Client: The target is a DUF6970 domain-containing protein from Bacteroidota: MLLLILQSQSCNKERPVRVPGCIQDKIEAIQQFPKYNPPATVRRYLYRNNYVYLFSSDCCDQFNYVYDKNCAIICAPSGGISGKGDGRCSNFFTVATEETLIWQDTR

The starting minibinder is: QSIFEQIYNRGKRYYEFYKKKAKEKGLSTEEIEKQFKIFKKELEEIKKLGASKEVKKELAMKLVKKFMKYILKNQ

Here is the predicted structure of the unmutated complex.
């Protein structure tokens, strides 16, 4: 009988994803306000060869902004009245890859 | 859930969060309660206007932002 692997490989799955300091600061700032509905999330994507960070907004037709590693706004690919964002990156979810949940508000 | 319900619930979440914080600090909640009553009343008045839904939404969003800014200023 061939036992391929009994090695524990959990280490990589449990390592925290490193984020730029300003992105961590934004996450911390969210927690100083009332909990969002739906709960806030931050997702990292690979977009145009750079890691970028999508922040979900609180309710009521707000834009969901994507930030670069320096916390400059790139675009809003979703949210707003139409739900289609600000029109600056309508193909974001088609071309972006490596979606990674960085943080979710669990309060 | 309608946009007016969402806007009301957002204002209510801010109200409840900061009222709880004031109580934990032993501070009066009287002014926060007064402002929340005004917010609720003015939101109902907006819903009754003879304007388009889009105009009413804009007014309601301005109202809840005003209320949230009040709360944040007074923390």
């Amino acid at each position: 009988m061939l036992l391929l692997i009994l090695q524990s490989q959990s280490c990589n799955k449990e390592r925290p994803v490193r984020v730029p300091g300003c992105i961590q600061d934004k996450i911390e700032a969210i927690q100083q306000f009332p909990k969002y509905n739906p709960p806030a999330t931050v997702r990292r994507y690979l977009y145009r060869n750079n890691y970028v960070y999508l922040f979900s907004s609180d309710c009521c037709d707000q834009f969901n902004y994507v930030y670069d590693k320096n916390c400059a706004i790139i675009c809003a690919p979703s949210g707003g009245i139409s739900g289609k964002g600000d029109g600056r990156c309508s193909n974001f979810f088609t071309v972006a890859t490596e979606e990674t949940l960085i943080w979710q508000d669990t309060r | 859930q309608s946009i007016f319900e969402q806007i009301y619930n957002r204002g209510k979440r801010y109200y409840e969060f900061y009222k709880k914080k004031a109580k934990e600090k032993g501070l009066s909640t009287e002014e926060i309660e007064k402002q929340f009553k005004i917010f609720k009343k003015e939101l109902e008045e907006i819903k009754k206007l003879g304007a388009s839904k889009e105009v009413k939404k804009e007014l309601a969003m301005k109202l809840v932002k005003k209320f949230m800014k009040y709360i944040l200023k007074n923390q």

Consultant: Every structure and outcome we discuss comes from prediction rather than measurement.

Client: The first design makes R13K, Y14W and F17M in helix 1. Binder Arg13 hydrogen-bonds to the target's Lys35 backbone, touches its Asn37 and forms a salt bridge with its Asp58. Binder Tyr14 and Phe17 rest on target Pro34, with Phe17 also meeting target Phe33. Do these substitutions impair binding?

Consultant: Yes, predicted binding is severely impaired, and the start remains the incumbent. No reliable complex emerges, so the cause could be polar or hydrophobic.

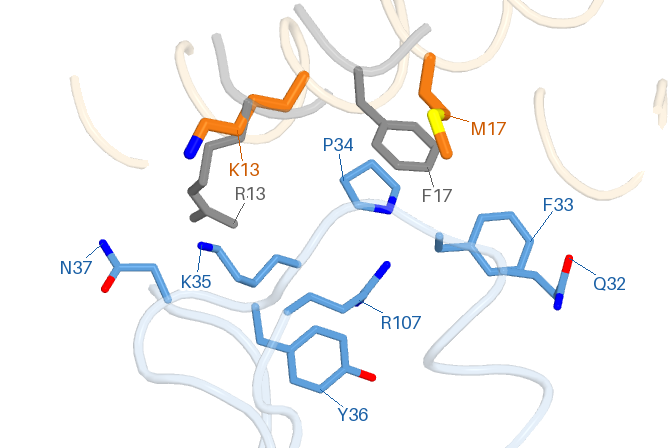
R13K and F17M near target Phe33, Pro34 and Lys35, with old side chains gray, new ones orange and target residues blue. Only one of the repeated predictions is pictured each time, with dashes for its possible hydrogen bonds; a bond that most other predictions lack is treated as absent in the text.

Client: Next come R13S and, in helix 3, K56L and K57E. Binder Lys56 has no steady partner, while Lys57 pairs with target Asp61. Does this reduce affinity?

Consultant: Yes, predicted affinity falls steeply, with no clear binding mode. Serine probably cannot replace arginine's salt bridge, and glutamate may repel target Asp61.

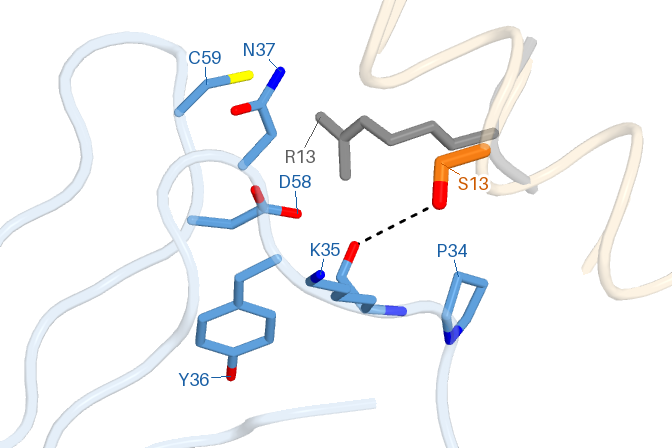
R13S near target Lys35, Asn37 and Asp58.

Client: How do Q6R, K57R and K65E alter recognition? Binder Gln6 grazes target Cys59 and Cys60, Lys57 has its salt bridge, and Lys65 makes no lasting contact.

Consultant: Predicted recognition improves, and this design becomes the incumbent. Binder Arg57 keeps the bridge to target Asp61 and now lies against target Ile81. On the binder, Arg6 still only grazes, Glu65 stays free, and Arg10 loses its packing on target Asp58 but keeps their salt bridge. Arginine's reach at 57 may help, though no substitution is isolated.

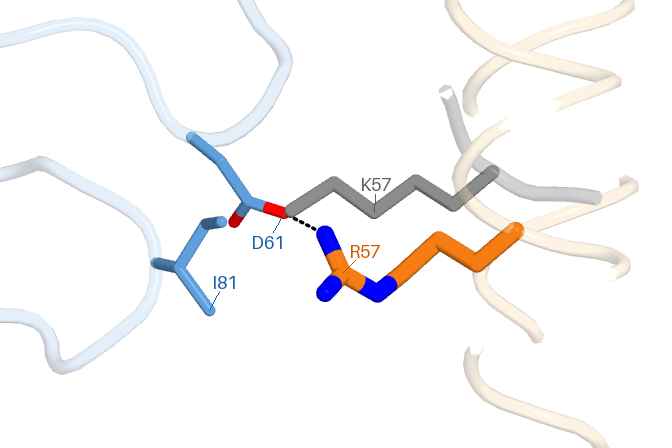
K57R near target Asp61 and Ile81.

Client: Do I3V, F17D and M61R favour binding or disfavour it? Binder Ile3 brushes target Cys60 and Asp61, Phe17 covers target Phe33 and Pro34, and Met61 leans on target Cys60.

Consultant: They strongly disfavour it in the prediction. Binder Val3 loses touch, Asp17 keeps only target Pro34, and Arg61 scarcely reaches target Cys60. Binder Tyr18 and Arg57 also leave target Pro34 and Ile81, respectively. Charged side chains probably suit these nonpolar patches poorly.

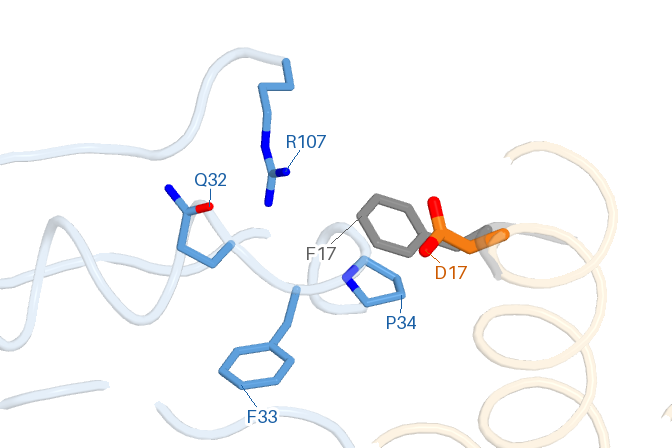
F17D near target Phe33 and Pro34.

Client: Do R10N, Y18W and R57V impair binding? Binder Arg10 pairs with target Asp58 and lies along target Cys59, hydrogen-bonding to its backbone. Binder Tyr18 meets target Pro34, and Arg57 meets target Asp61 and Ile81.

Consultant: Yes, modelled binding is far worse, and the binder's placement is uncertain. Removing positive charges opposite the target's aspartates is a plausible cause.

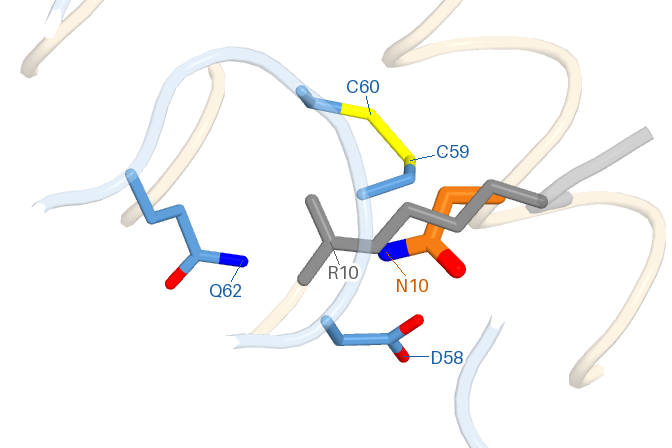
R10N near target Asp58 and Cys59.

Client: F17Y, R57E and M61R change the binder's contacts with target Phe33 and Pro34, Asp61 and Ile81, and Cys60, respectively. Do they reduce affinity?

Consultant: Yes, expected affinity drops sharply, without a dependable structure. Glutamate again faces target Asp61, which suggests repulsion, but the other substitutions may contribute.

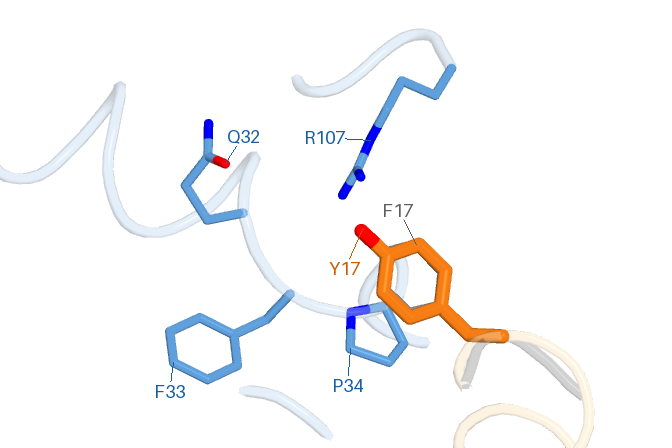
F17Y laid onto the incumbent's pose, near target Phe33 and Pro34.

Client: How do R10I, M61R and L72V alter recognition? Binder Arg10 and Met61 engage the target's Asp58 to Cys60 stretch, and Leu72 in helix 3 touches target Phe33.

Consultant: Predicted recognition worsens greatly, leaving no trustworthy contacts. Isoleucine's side chain offers neither charge nor a hydrogen bond, which may explain part of the loss.

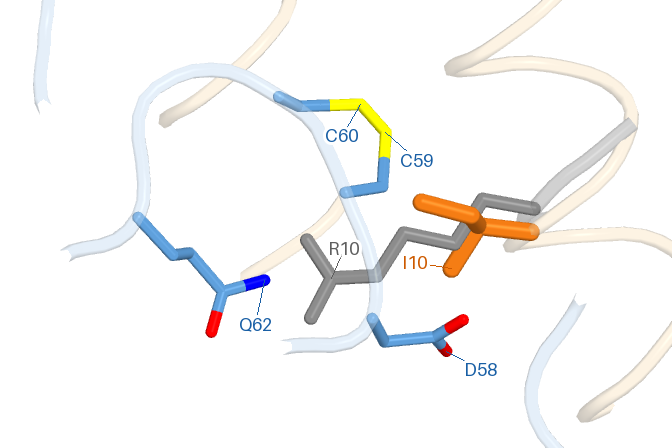
R10I near target Asp58, Cys59 and Cys60.

Client: Are R10Y, Y18M and M61Y favourable or unfavourable? The old residues meet target Asp58 and Cys59, Pro34, and Cys60, respectively.

Consultant: They are predicted to be very unfavourable, and the complex is unresolved. The new rings may crowd the target loop around Cys59 and Cys60, and position 10 loses its charge.

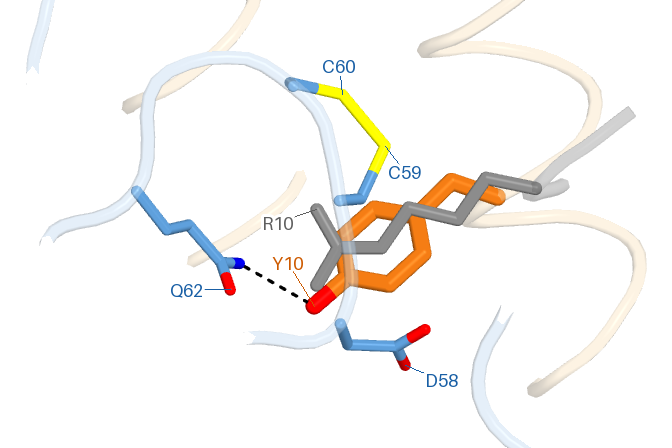
R10Y near target Asp58, Cys59 and Cys60.

Client: Do I7M, R10I and R57M impair binding? Binder Ile7 sits against target Cys60, and the arginines pair with target Asp58 and Asp61.

Consultant: Yes, computed binding suffers badly, with no settled arrangement. Hydrophobic replacements probably leave those aspartates without partners.

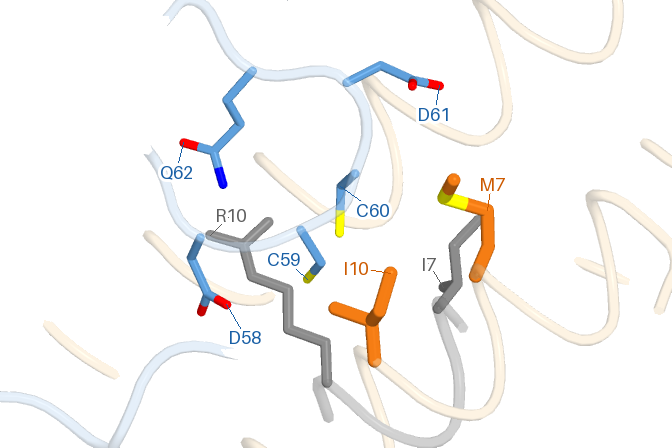
R10I and I7M near target Asp58, Cys59 and Cys60.

Client: Do R10E, R13K and Y18H reduce affinity? Both binder arginines pair with target Asp58, while Tyr18 rests on target Pro34.

Consultant: Yes, predicted affinity is much lower. The geometry is uncertain, but glutamate at binder position 10 would be expected to repel target Asp58.

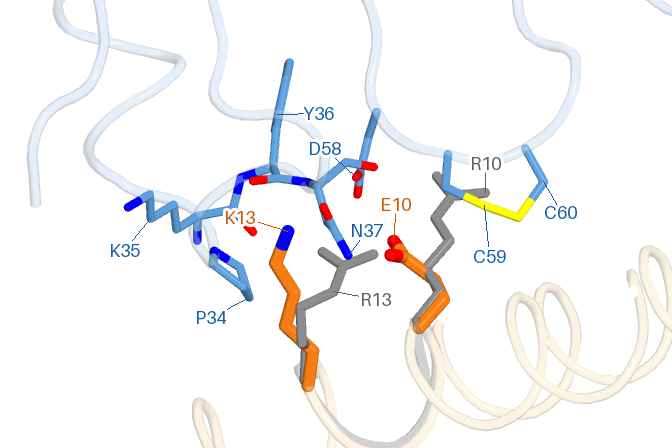
R13K and R10E laid onto the incumbent's pose, near target Lys35, Asp58 and Cys59.

Client: How do R10I, Y14N and Y18I affect recognition? Along with binder Arg10, they replace the tyrosines lying against target Pro34.

Consultant: Modelled recognition is far poorer, and no convincing complex forms. Smaller side chains may uncover the proline, compounding the loss of arginine's polar contacts.

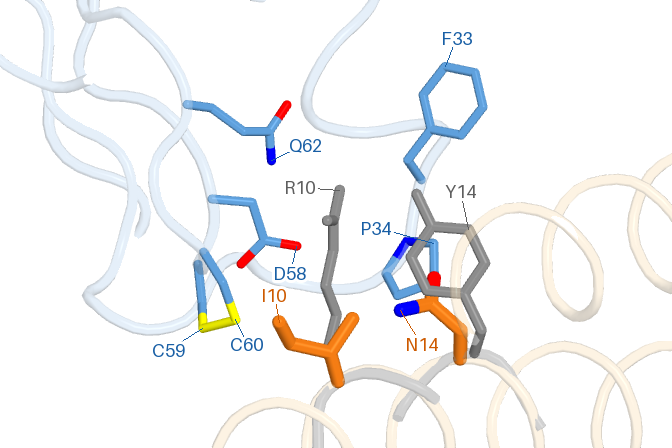
R10I and Y14N laid onto the incumbent's pose, near target Pro34, Asp58 and Cys59.

Client: Do R6M, R10H and Y14V help or hinder binding? Binder Arg6 skims target Cys59 and Cys60, Arg10 holds target Asp58 and Cys59, and Tyr14 touches target Pro34.

Consultant: They greatly hinder predicted binding, and the new contacts cannot be read. Histidine, shorter and mostly neutral, is probably a poor stand-in for arginine.

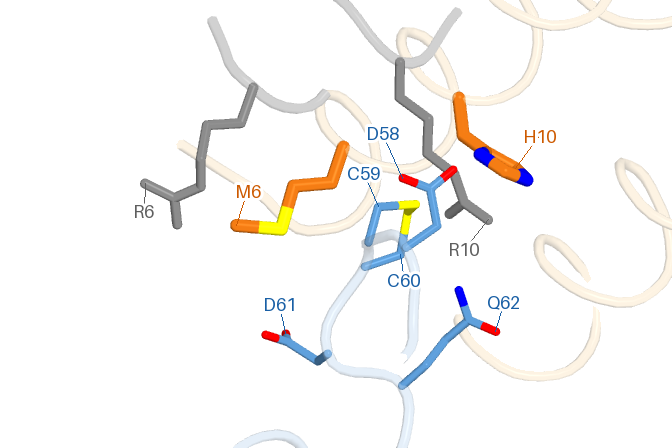
R10H and R6M near target Asp58, Cys59 and Cys60.

Client: Do F4Y, R13S and K53Y impair binding? Of these binder residues, only Arg13 has steady partners, the target's Lys35 backbone and Asp58.

Consultant: Yes, predicted binding is heavily impaired. Binder Ser13 loses those bonds and merely brushes target Pro34 and Lys35. Binder Tyr4 stays clear, and Tyr53 grazes target Asp61. Losing Arg13 is the likeliest cause, though it is not changed alone.

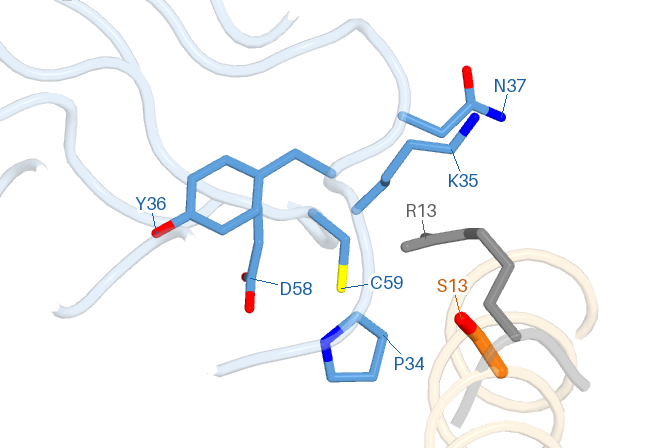
R13S near target Pro34, Lys35 and Asp58.

Client: Do I3F, R13Q and R57K reduce affinity? Binder Ile3 lightly touches target Cys60 and Asp61, while the arginines bridge to target Asp58 and Asp61.

Consultant: Yes, computed affinity decreases greatly, with no reliable placement. Lysine at 57 supports a complex in the starting design, so suspicion falls more on uncharged Gln13 or bulky Phe3 in the binder.

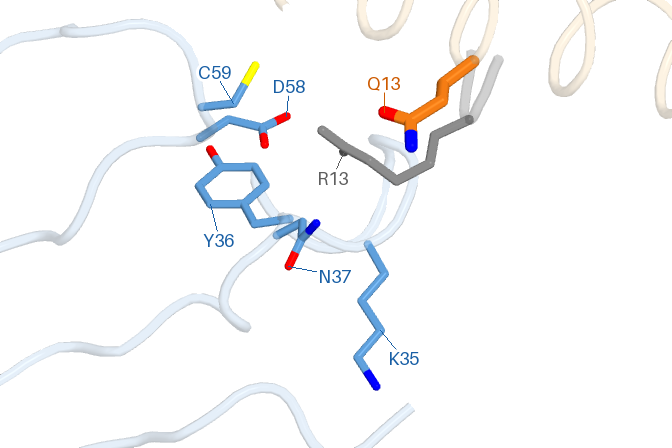
R13Q near target Lys35 and Asp58.

Client: How do Y18F, M61N and L72K alter recognition? The old residues lie against target Pro34, Cys60 and Phe33, respectively.

Consultant: Predicted recognition improves, making this the incumbent. Binder Phe18 shifts to target Phe33, which Lys72 also touches, and binder Asn61 hydrogen-bonds to target Asp61. Binder Arg10 gains a hydrogen bond to target Gln62 and Phe17 reaches target Gln32, while Arg57 leaves target Ile81. A compact polar group and rearranged aromatic packing may both contribute.

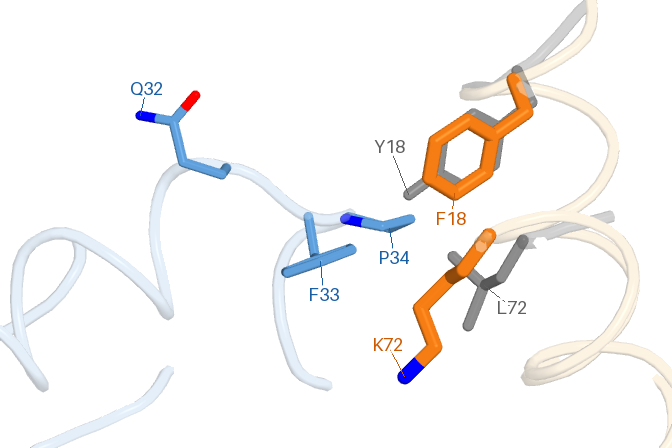
Y18F and L72K near target Gln32, Phe33 and Pro34.

Client: Do R10K, Y14M and E65Q favour binding or disfavour it? Binder Arg10 now engages target Asp58, Cys59 and Gln62, Tyr14 meets target Pro34, and Glu65 has no steady partner.

Consultant: Neither, the prediction suggests, so the incumbent stays. Binder Lys10 keeps only the bond to the target's Cys59 backbone, Met14 covers target Phe33 and Pro34, and Gln65 grazes target Gln62. A long, positive hydrogen-bond donor may suffice at 10, or methionine's packing may offset a loss.

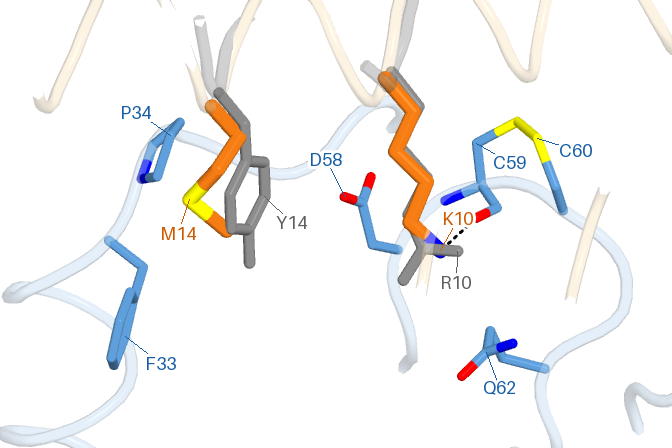
R10K and Y14M near target Phe33, Pro34, Asp58 and Cys59.

Client: E58L, K62E and M68I replace binder residues in helix 3 that make no steady target contact. Do they impair binding?

Consultant: No, predicted binding improves, and this design takes over as incumbent. The new side chains have no steady partners either, and binder Arg10 loses its packing on target Cys59 and its bond to target Gln62. The contacts do not explain the gain.

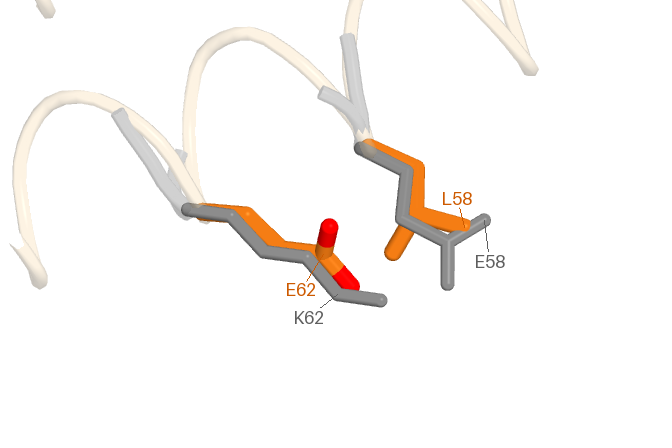
E58L and K62E, with no target residue close enough to draw.

Client: Do S2D, Y14F and I68R reduce affinity? Binder Tyr14 rests on target Pro34, while Ser2, in the opening loop, and Ile68 lack lasting contacts.

Consultant: Yes, predicted affinity drops a long way. Binder Asp2 stays free, Phe14 retains target Pro34, and Arg68 reaches target Phe33. A charge at 68 or the missing hydroxyl might matter, but methionine seems tolerated at 14, and the contacts give no clear answer.

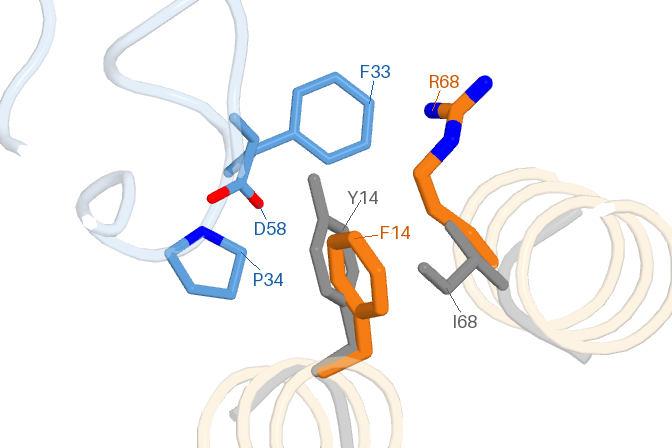
Y14F and I68R near target Phe33 and Pro34.

Client: How do E45R in helix 2, and L58E and I71L in helix 3, alter recognition? None of the old residues steadily touches the target.

Consultant: Predicted recognition is about the same, so the incumbent stands. Only binder Glu58 reaches the target, brushing its Ile81. This reversal hints that leucine at 58 is not essential to the earlier gain.

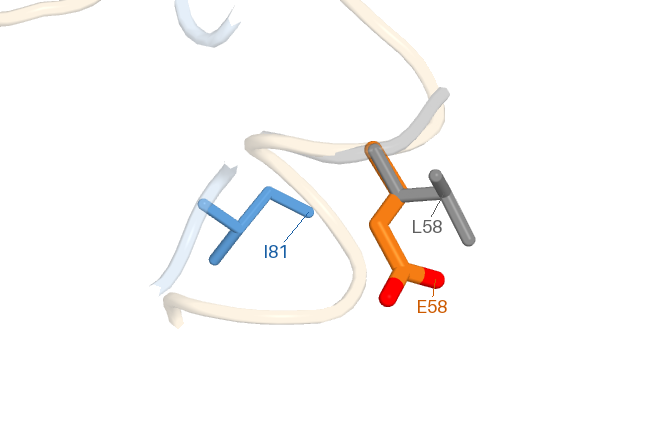
L58E near target Ile81.

Client: Which design is best overall?

Consultant: The one carrying Q6R, K57R and K65E, then Y18F, M61N and L72K, then E58L, K62E and M68I. It has a confidently modelled interface and is predicted to bind far better than the start: QSIFERIYNRGKRYYEFFKKKAKEKGLSTEEIEKQFKIFKKELEEIKKLGASKEVKRLLANELVEKFIKYIKKNQ

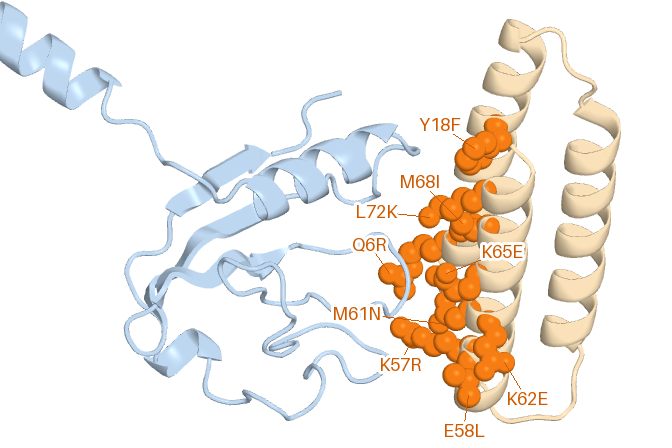
The whole final complex, with the target pale blue, the binder pale orange and side chains that differ from the start as orange spheres.

Client: What does this target want from a binder?

Consultant: The predictions favour long, positive side chains facing its acidic loop. Binder Arg10 and Arg13 pair with target Asp58 and bond to the target backbone at Cys59 and Lys35, respectively, while binder Arg57 meets target Asp61 and Ile81. Lysine seems workable at 10 and 57, but every design replacing Arg13 fares far worse.

They also favour nonpolar packing. Binder Tyr14, Phe17, Phe18 and Lys72, presumably through its carbon chain, cover the target's Phe33 and Pro34 patch. Binder Ile3 and Ile7 cover target Cys60, along with compact Asn61, which also bonds to target Asp61.

They argue against neutral or acidic residues at binder positions 10 and 57, aspartate at 17, arginine or tyrosine at 61, and possibly arginine at 68. Because the substitutions come in groups, each preference remains an inference.